A glutamate on a helix of the toxin RelG from Flavisolibacter ginsenosidimutans lies beside a patch of nonpolar side chains, so a binder at this site must accommodate both a charge and an oily surface. The binder here is a nanobody, and each chain is numbered sequentially. All structures and binding outcomes below come from calculation, and none from experiment.

Target: MYKVFVSEKVENEVKKIPIQYAKKIVEKINLLSENPRPYGNNKLSGFDNLYRIRVGIYRIIYTIEDEILTVEVVKVDHRNSAYK

Starting nanobody: QVQLQESGGGLVQAGGSLRLSCAASGGTSNTPALGWFRQAPGKEREFVAASRIRSGSTYYADSVRGRFTISRDNAKNTVYLEMNSLKPEDTAVYYCAALGFERSSVYSESFYYFWGQGTQVTVSS

The predicted pose of the binder on its target:
Amino acid sequence: MYKVFVSEKVENEVKKIPIQYAKKIVEKINLLSENPRPYGNNKLSGFDNLYRIRVGIYRIIYTIEDEILTVEVVKVDHRNSAYK
Amino acid sequence: QVQLQESGGGLVQAGGSLRLSCAASGGTSNTPALGWFRQAPGKEREFVAASRIRSGSTYYADSVRGRFTISRDNAKNTVYLEMNSLKPEDTAVYYCAALGFERSSVYSESFYYFWGQGTQVTVSS
Repeated sequence: MYKVFVSEKVENEVKKIPIQYAKKIVEKINLLSENPRPYGNNKLSGFDNLYRIRVGIYRIIYTIEDEILTVEVVKVDHRNSAYK
Repeated sequence: QVQLQESGGGLVQAGGSLRLSCAASGGTSNTPALGWFRQAPGKEREFVAASRIRSGSTYYADSVRGRFTISRDNAKNTVYLEMNSLKPEDTAVYYCAALGFERSSVYSESFYYFWGQGTQVTVSS
């Protein structure tokens, strides 16, 4: 299983999201521990280990480090201003 | 989605015991921790106890340490709060809650994103 890290900064961003969406985001992030590349994921062009998954109008941007079985959530937002 | 349902509340005399249950469903296998909070009338909701799912580590508020025990039955997907030596000040609605992220503190309710509807515990003198 992967260890999934969410910083205080990123968790504070999730807390600003309406609770009905925040719950879905939390569940999706936690599922990355079992599968860091779920169906519908996108590897972002121009970046070595940066990935995106969607939850409704929100996007979760994260990194995968397979050698140490680690996922780090970098950002959660609702615009196409995420890392591309 | 994670759903939590508490049961086991009721009326008990001071010095008595109750066991609360929290039935969890809807993808709870990835939940970092389950906790219990309580809210007495006119007071803020406060932390009671929590258990981290992977490590099995347990945490208690000072006011209940030594009297309450949190435990888990994975076969039934259920978390328990065994409450002994109950006092009138333990009177409250007790809520089961699920922690959002593994590294978050178990003590602050703001890090719990999924909540049950609560079960009333009344301790008479």

That glutamate, the target's E11, accepts hydrogen bonds from S104 and Y113 in the binder's CDR3 loop. The binder's F101, Y113 and F114 surround the target's V26, while its N-terminus meets the target's K23 and E27. Each variant is built on the baseline, the best design so far, and compared with it.

## Variant 1: F114Y

With F114Y, predicted binding is much weaker. The binder's F114 rests against the target's K23, V26 and E27. Tyrosine hydrogen-bonds to the K23 backbone but leaves V26 and E27, and the binder's Q1, V2 and S110 each lose a contact. Satisfying the hydroxyl may pull the ring out of its seat.

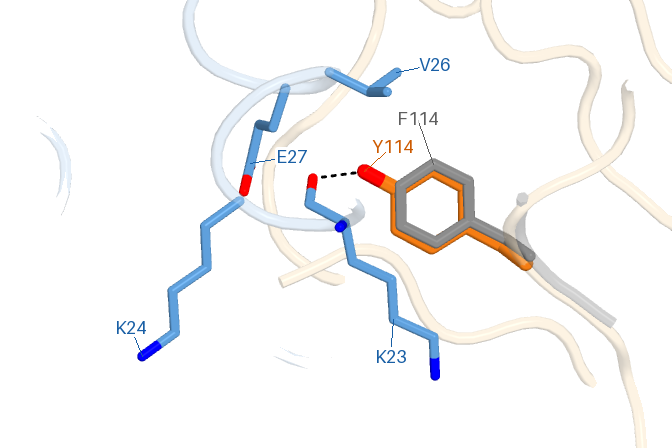
F114Y near target K23, V26 and E27, with the old side chain gray, the new one orange and target residues blue. Only one of the repeated predictions is pictured each time, with dashes for its possible hydrogen bonds; the text follows the consensus of the predictions, so the two can differ.

## Variant 2: F101K and F114E

The pair F101K and F114E ranks far worse, and no reliable complex is predicted. In the baseline, F101 covers the target's V6, E11, V26 and I29. Replacing two rings with charges probably removes much of the nonpolar interface, although their separate costs are unknown.

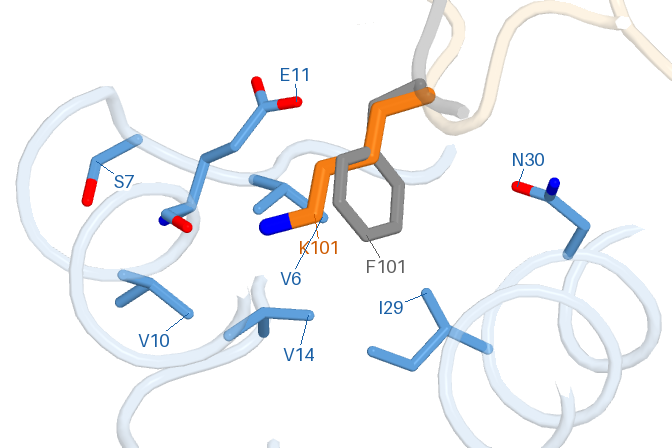
F101K, laid onto the earlier pose, near target V6, E11, V14 and I29.

## Variant 3: Y113D

Y113D is strongly disfavored by the calculation, which finds no convincing binding mode. The tyrosine packs against the target's V14, A22 and V26 while hydrogen-bonding to E11. Aspartate is too short to cover that surface and would bring a negative charge toward the glutamate.

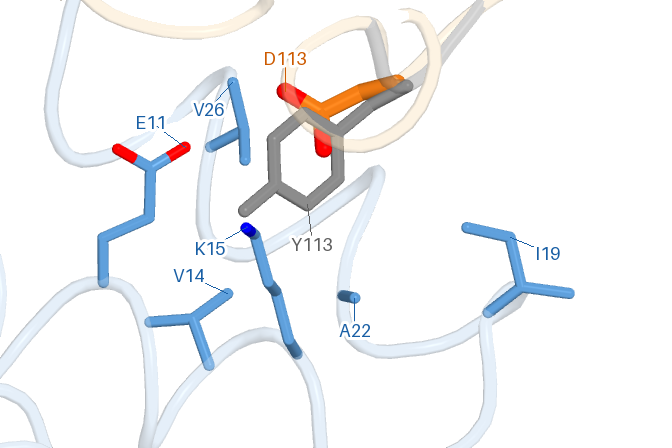
Y113D, laid onto the earlier pose, near target E11, V14, A22 and V26.

## Variant 4: R103V

R103V scores below the baseline. Arginine lies against the target's F5, whereas valine touches V6 instead. The binder gains contacts from T28 to target L31 and from F101 to target V14, but its Y113 loses the hydrogen bond to E11. A short, branched side chain may be unable to reach F5.

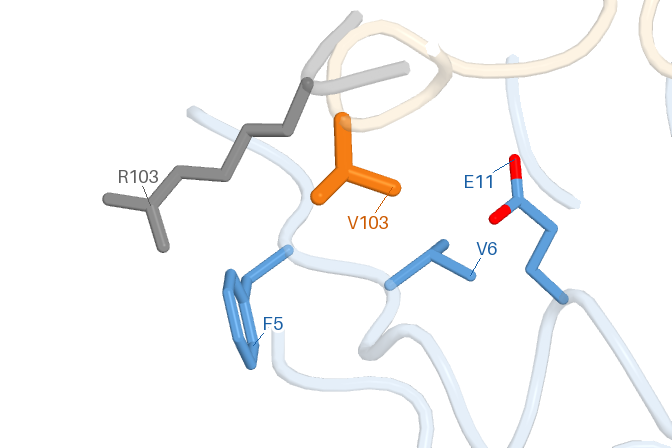
R103V beside target F5, V6 and E11.

## Variant 5: R54E

R54E leaves predicted binding about the same and is not kept. This CDR2 arginine only grazes the target's M1, Y2 and S33, and glutamate only grazes K3. Reversing the charge presumably matters little at so peripheral a position.

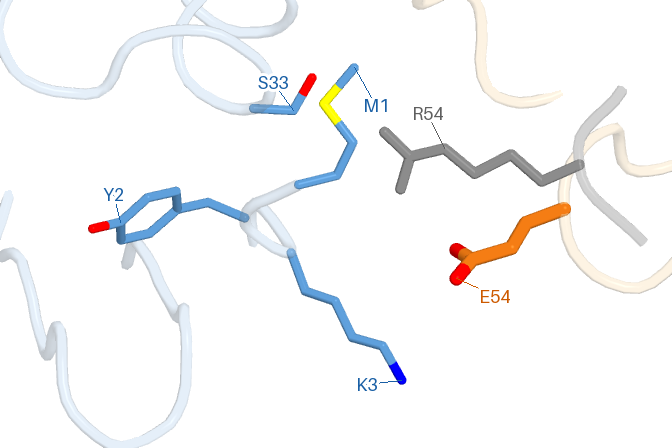
R54E near target M1, Y2, K3 and S33.

## Variant 6: S105N and F111N

Together, S105N and F111N rank better, and both enter the baseline. Binder position 105 has no consistent target contact before or after. At 111, a ring lying against the target's E11 and K15 gives way to an amide that hydrogen-bonds to K15. A polar group plausibly suits these charged neighbors, but neither substitution is tested alone.

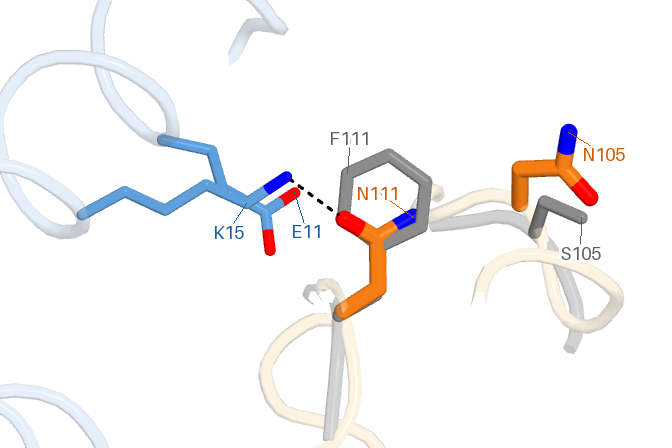
F111N and S105N, with target E11 and K15.

## Variant 7: S104T

Predicted binding is far weaker with S104T. Threonine touches the target's E11 without making serine's hydrogen bond. The binder's Y113 also loses its bond to E11, and its P32 loses a contact that the baseline now makes with target N30. The extra methyl group may prevent the hydroxyl from aligning with the carboxylate.

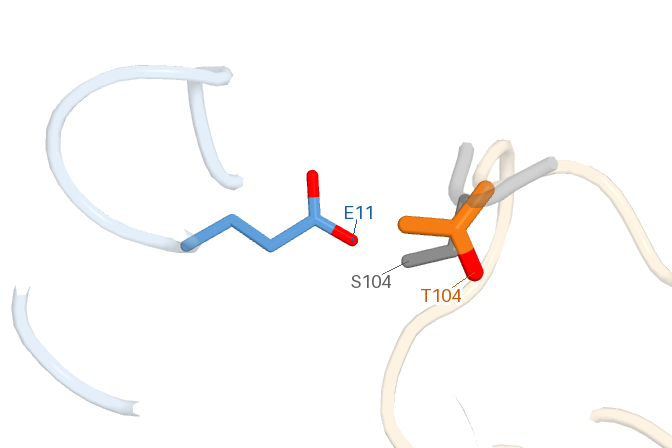
S104T beside target E11.

## Variant 8: Y113I and F114L

Combining Y113I with F114L scores far below the baseline and yields no dependable pose. Both new residues are hydrophobic, but they lack the broad rings that flank the target's V26, and isoleucine cannot hydrogen-bond to E11. Hydrophobicity alone appears insufficient for this pair of positions.

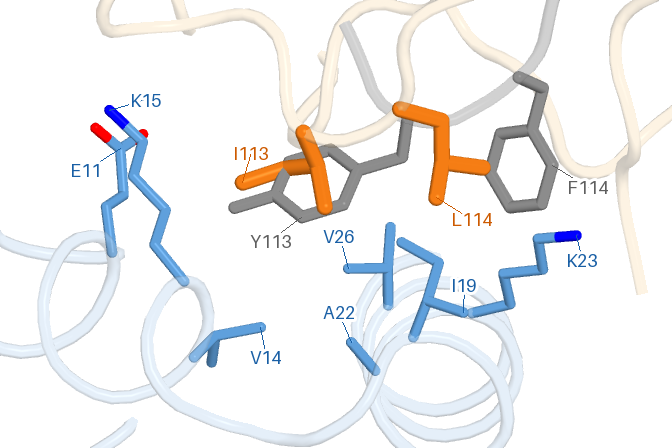
Y113I and F114L near target E11, V14, A22, K23 and V26.

## Variant 9: S104A and N111G

The variant carrying S104A and N111G ranks much worse. Alanine hardly reaches the target's E11 and glycine makes no lasting contact, so hydrogen bonds to both E11 and K15 disappear. The binder's Q1, P32 and S110 lose contacts too, suggesting that these small polar groups help position the whole interface.

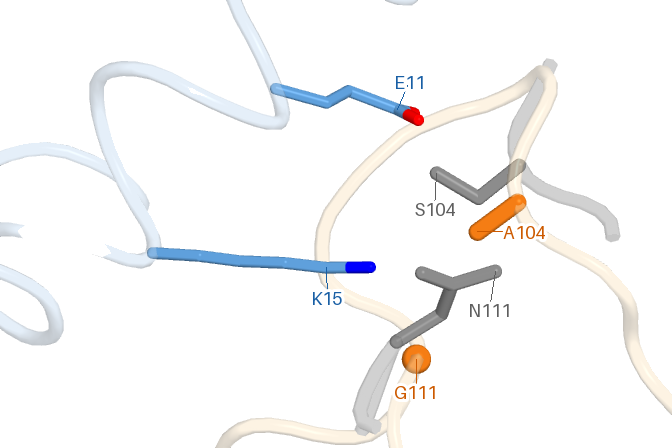
S104A and N111G with target E11 and K15.

## Variant 10: P32Q

The calculation heavily disfavors P32Q and cannot place the binder with confidence. The CDR1 proline packs against the target's N30, a modest contact that does not by itself explain the result. Its rigid ring may also hold the loop in shape.

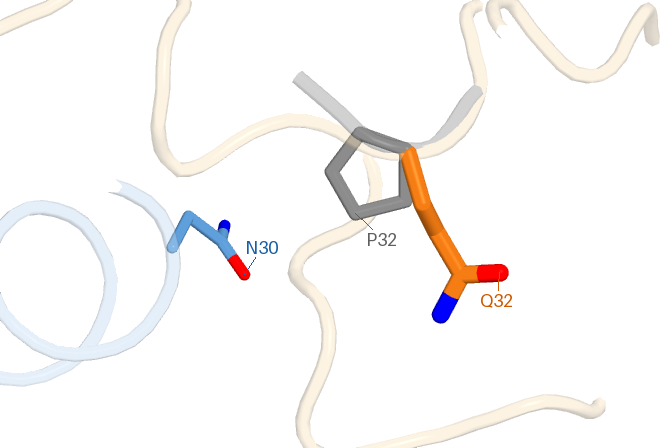
P32Q, laid onto the earlier pose, beside target N30.

## Variant 11: N30L and F101Y

N30L with F101Y gives weaker predicted binding. The binder's N30 touches target N30 and hydrogen-bonds to target E34, whereas leucine merely packs against E34. Y101 keeps most of phenylalanine's contacts but loses target V14, and the bond from Y113 to E11 breaks. A hydroxyl may fit poorly in this largely nonpolar patch, though either substitution could be responsible.

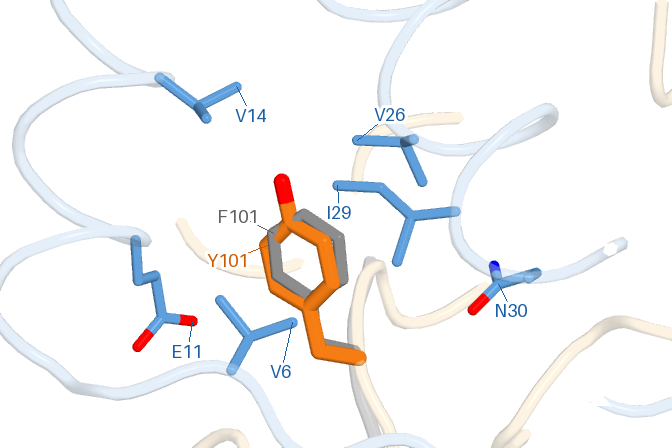
F101Y among target V6, E11, V14, V26 and I29.

## Variant 12: R54L and F114E

Paired, R54L and F114E rank far below the baseline. Leucine gives up arginine's faint contacts. E114 forms a salt bridge with the target's K23 but no longer packs on V26 and E27, and the binder's Q1 and V2 lose their hold on that helix. An exposed ion pair is probably poor compensation for the ring.

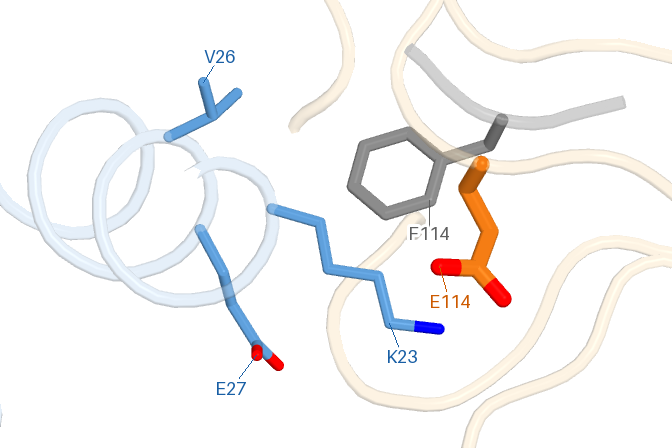
F114E near target K23, V26 and E27.

## Variant 13: N30I

N30I scores about level with the baseline, which keeps its asparagine. Isoleucine preserves the packing against the target's N30 and E34 but cannot hydrogen-bond to E34. That bond therefore seems dispensable when the packing remains.

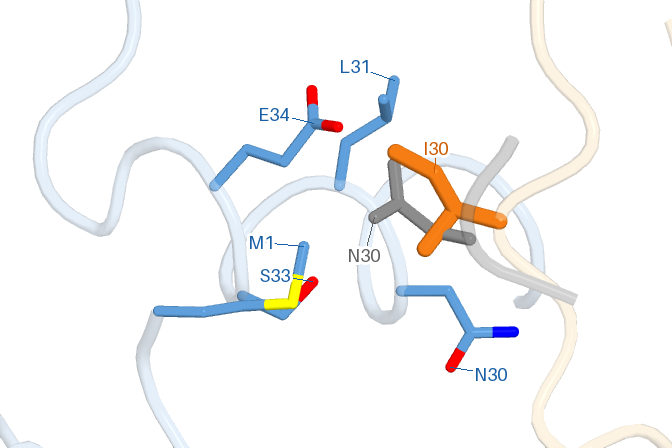
Binder N30I beside target N30 and E34.

## Variant 14: R103V and Y113F

With R103V and Y113F, predicted binding is much weaker. Valine leaves the target's F5 for E11. F113 still covers V14, A22 and V26 but has no hydroxyl for E11. The binder's S104 loses its bond to E11 as well, and P32 parts from target N30. R103V alone cost less on the earlier baseline, which hints that the tyrosine hydroxyl matters.

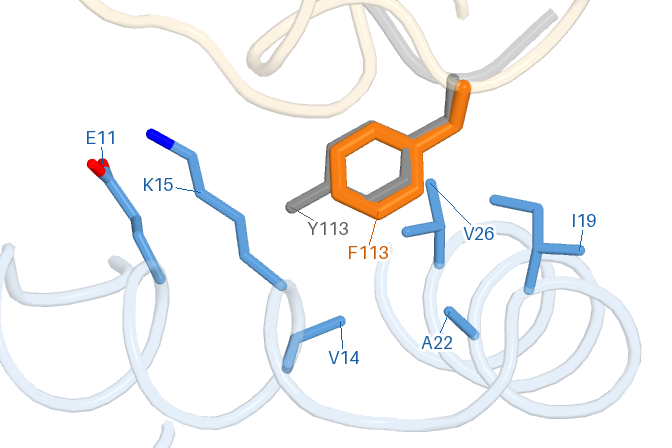
Y113F near target E11, V14, A22 and V26.

## Variant 15: F101Y and R103I

F101Y plus R103I is strongly disfavored, with no trustworthy pose to inspect. The pair brings a hydroxyl to the patch around the target's V6 and I29 and a branched side chain to the position facing F5. Both features occur in earlier variants that ranked worse, and either may contribute here.

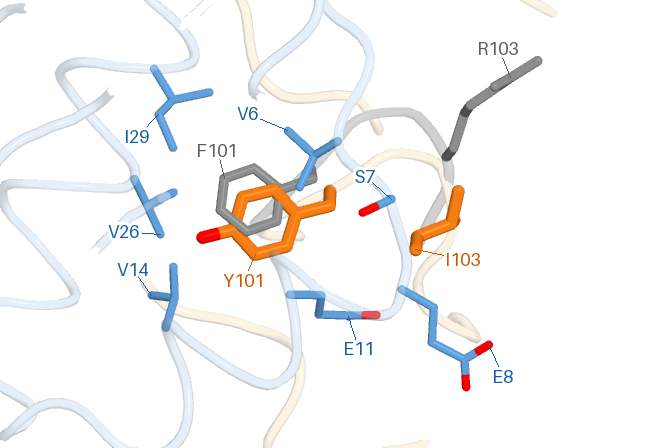
F101Y and R103I near target V6, E11, V14, V26 and I29.

## Variant 16: R103F

R103F makes predicted binding stronger and joins the baseline. Phenylalanine keeps arginine's contact with the target's F5 and adds V4. A broad, flat ring probably covers this strand better than a flexible arginine, with a reach that valine and isoleucine lack.

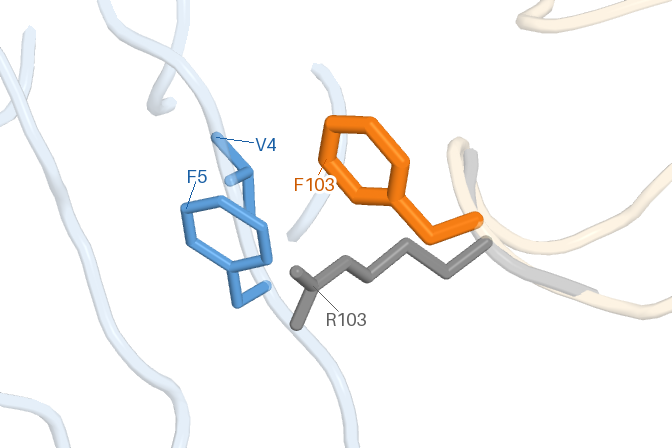
R103F beside target V4 and F5.

## What the target asks of a binder

The best design overall carries R103F, S105N and F111N. It ranks better than the starting nanobody, and its interface is predicted with confidence.

Final nanobody: QVQLQESGGGLVQAGGSLRLSCAASGGTSNTPALGWFRQAPGKEREFVAASRIRSGSTYYADSVRGRFTISRDNAKNTVYLEMNSLKPEDTAVYYCAALGFEFSNVYSESNYYFWGQGTQVTVSS

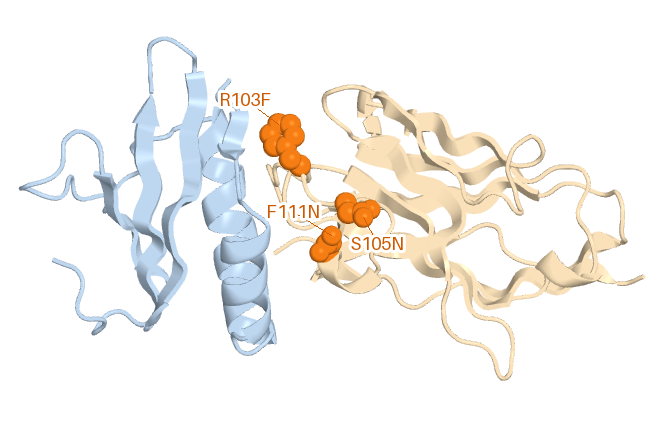
The final complex, with the target pale blue, the binder pale orange and side chains that differ from the start as orange spheres.

The predictions favor an aromatic core in CDR3. The binder's F101 covers the target's V6, V14, V26 and I29, Y113 covers V14, A22 and V26, and F114 lies along K23, V26 and E27. A further phenylalanine at 103 extends this surface to the target's V4 and F5.

Around that core, they favor precisely placed polar groups: the hydroxyls of the binder's S104 and Y113 for the target's E11, and S110 and N111 for K15, with N111 supported only in combination with N105. Proline is preferred at binder position 32, while positions 30 and 54 each tolerate a quite different side chain.

The calculations argue against charges or aliphatic replacements in the aromatic core, added hydroxyls at 101 or 114, valine or isoleucine at 103, and even one extra methyl group at 104. A new hydrogen bond or salt bridge at 114 does not make up for lost packing on the target's V26 and E27.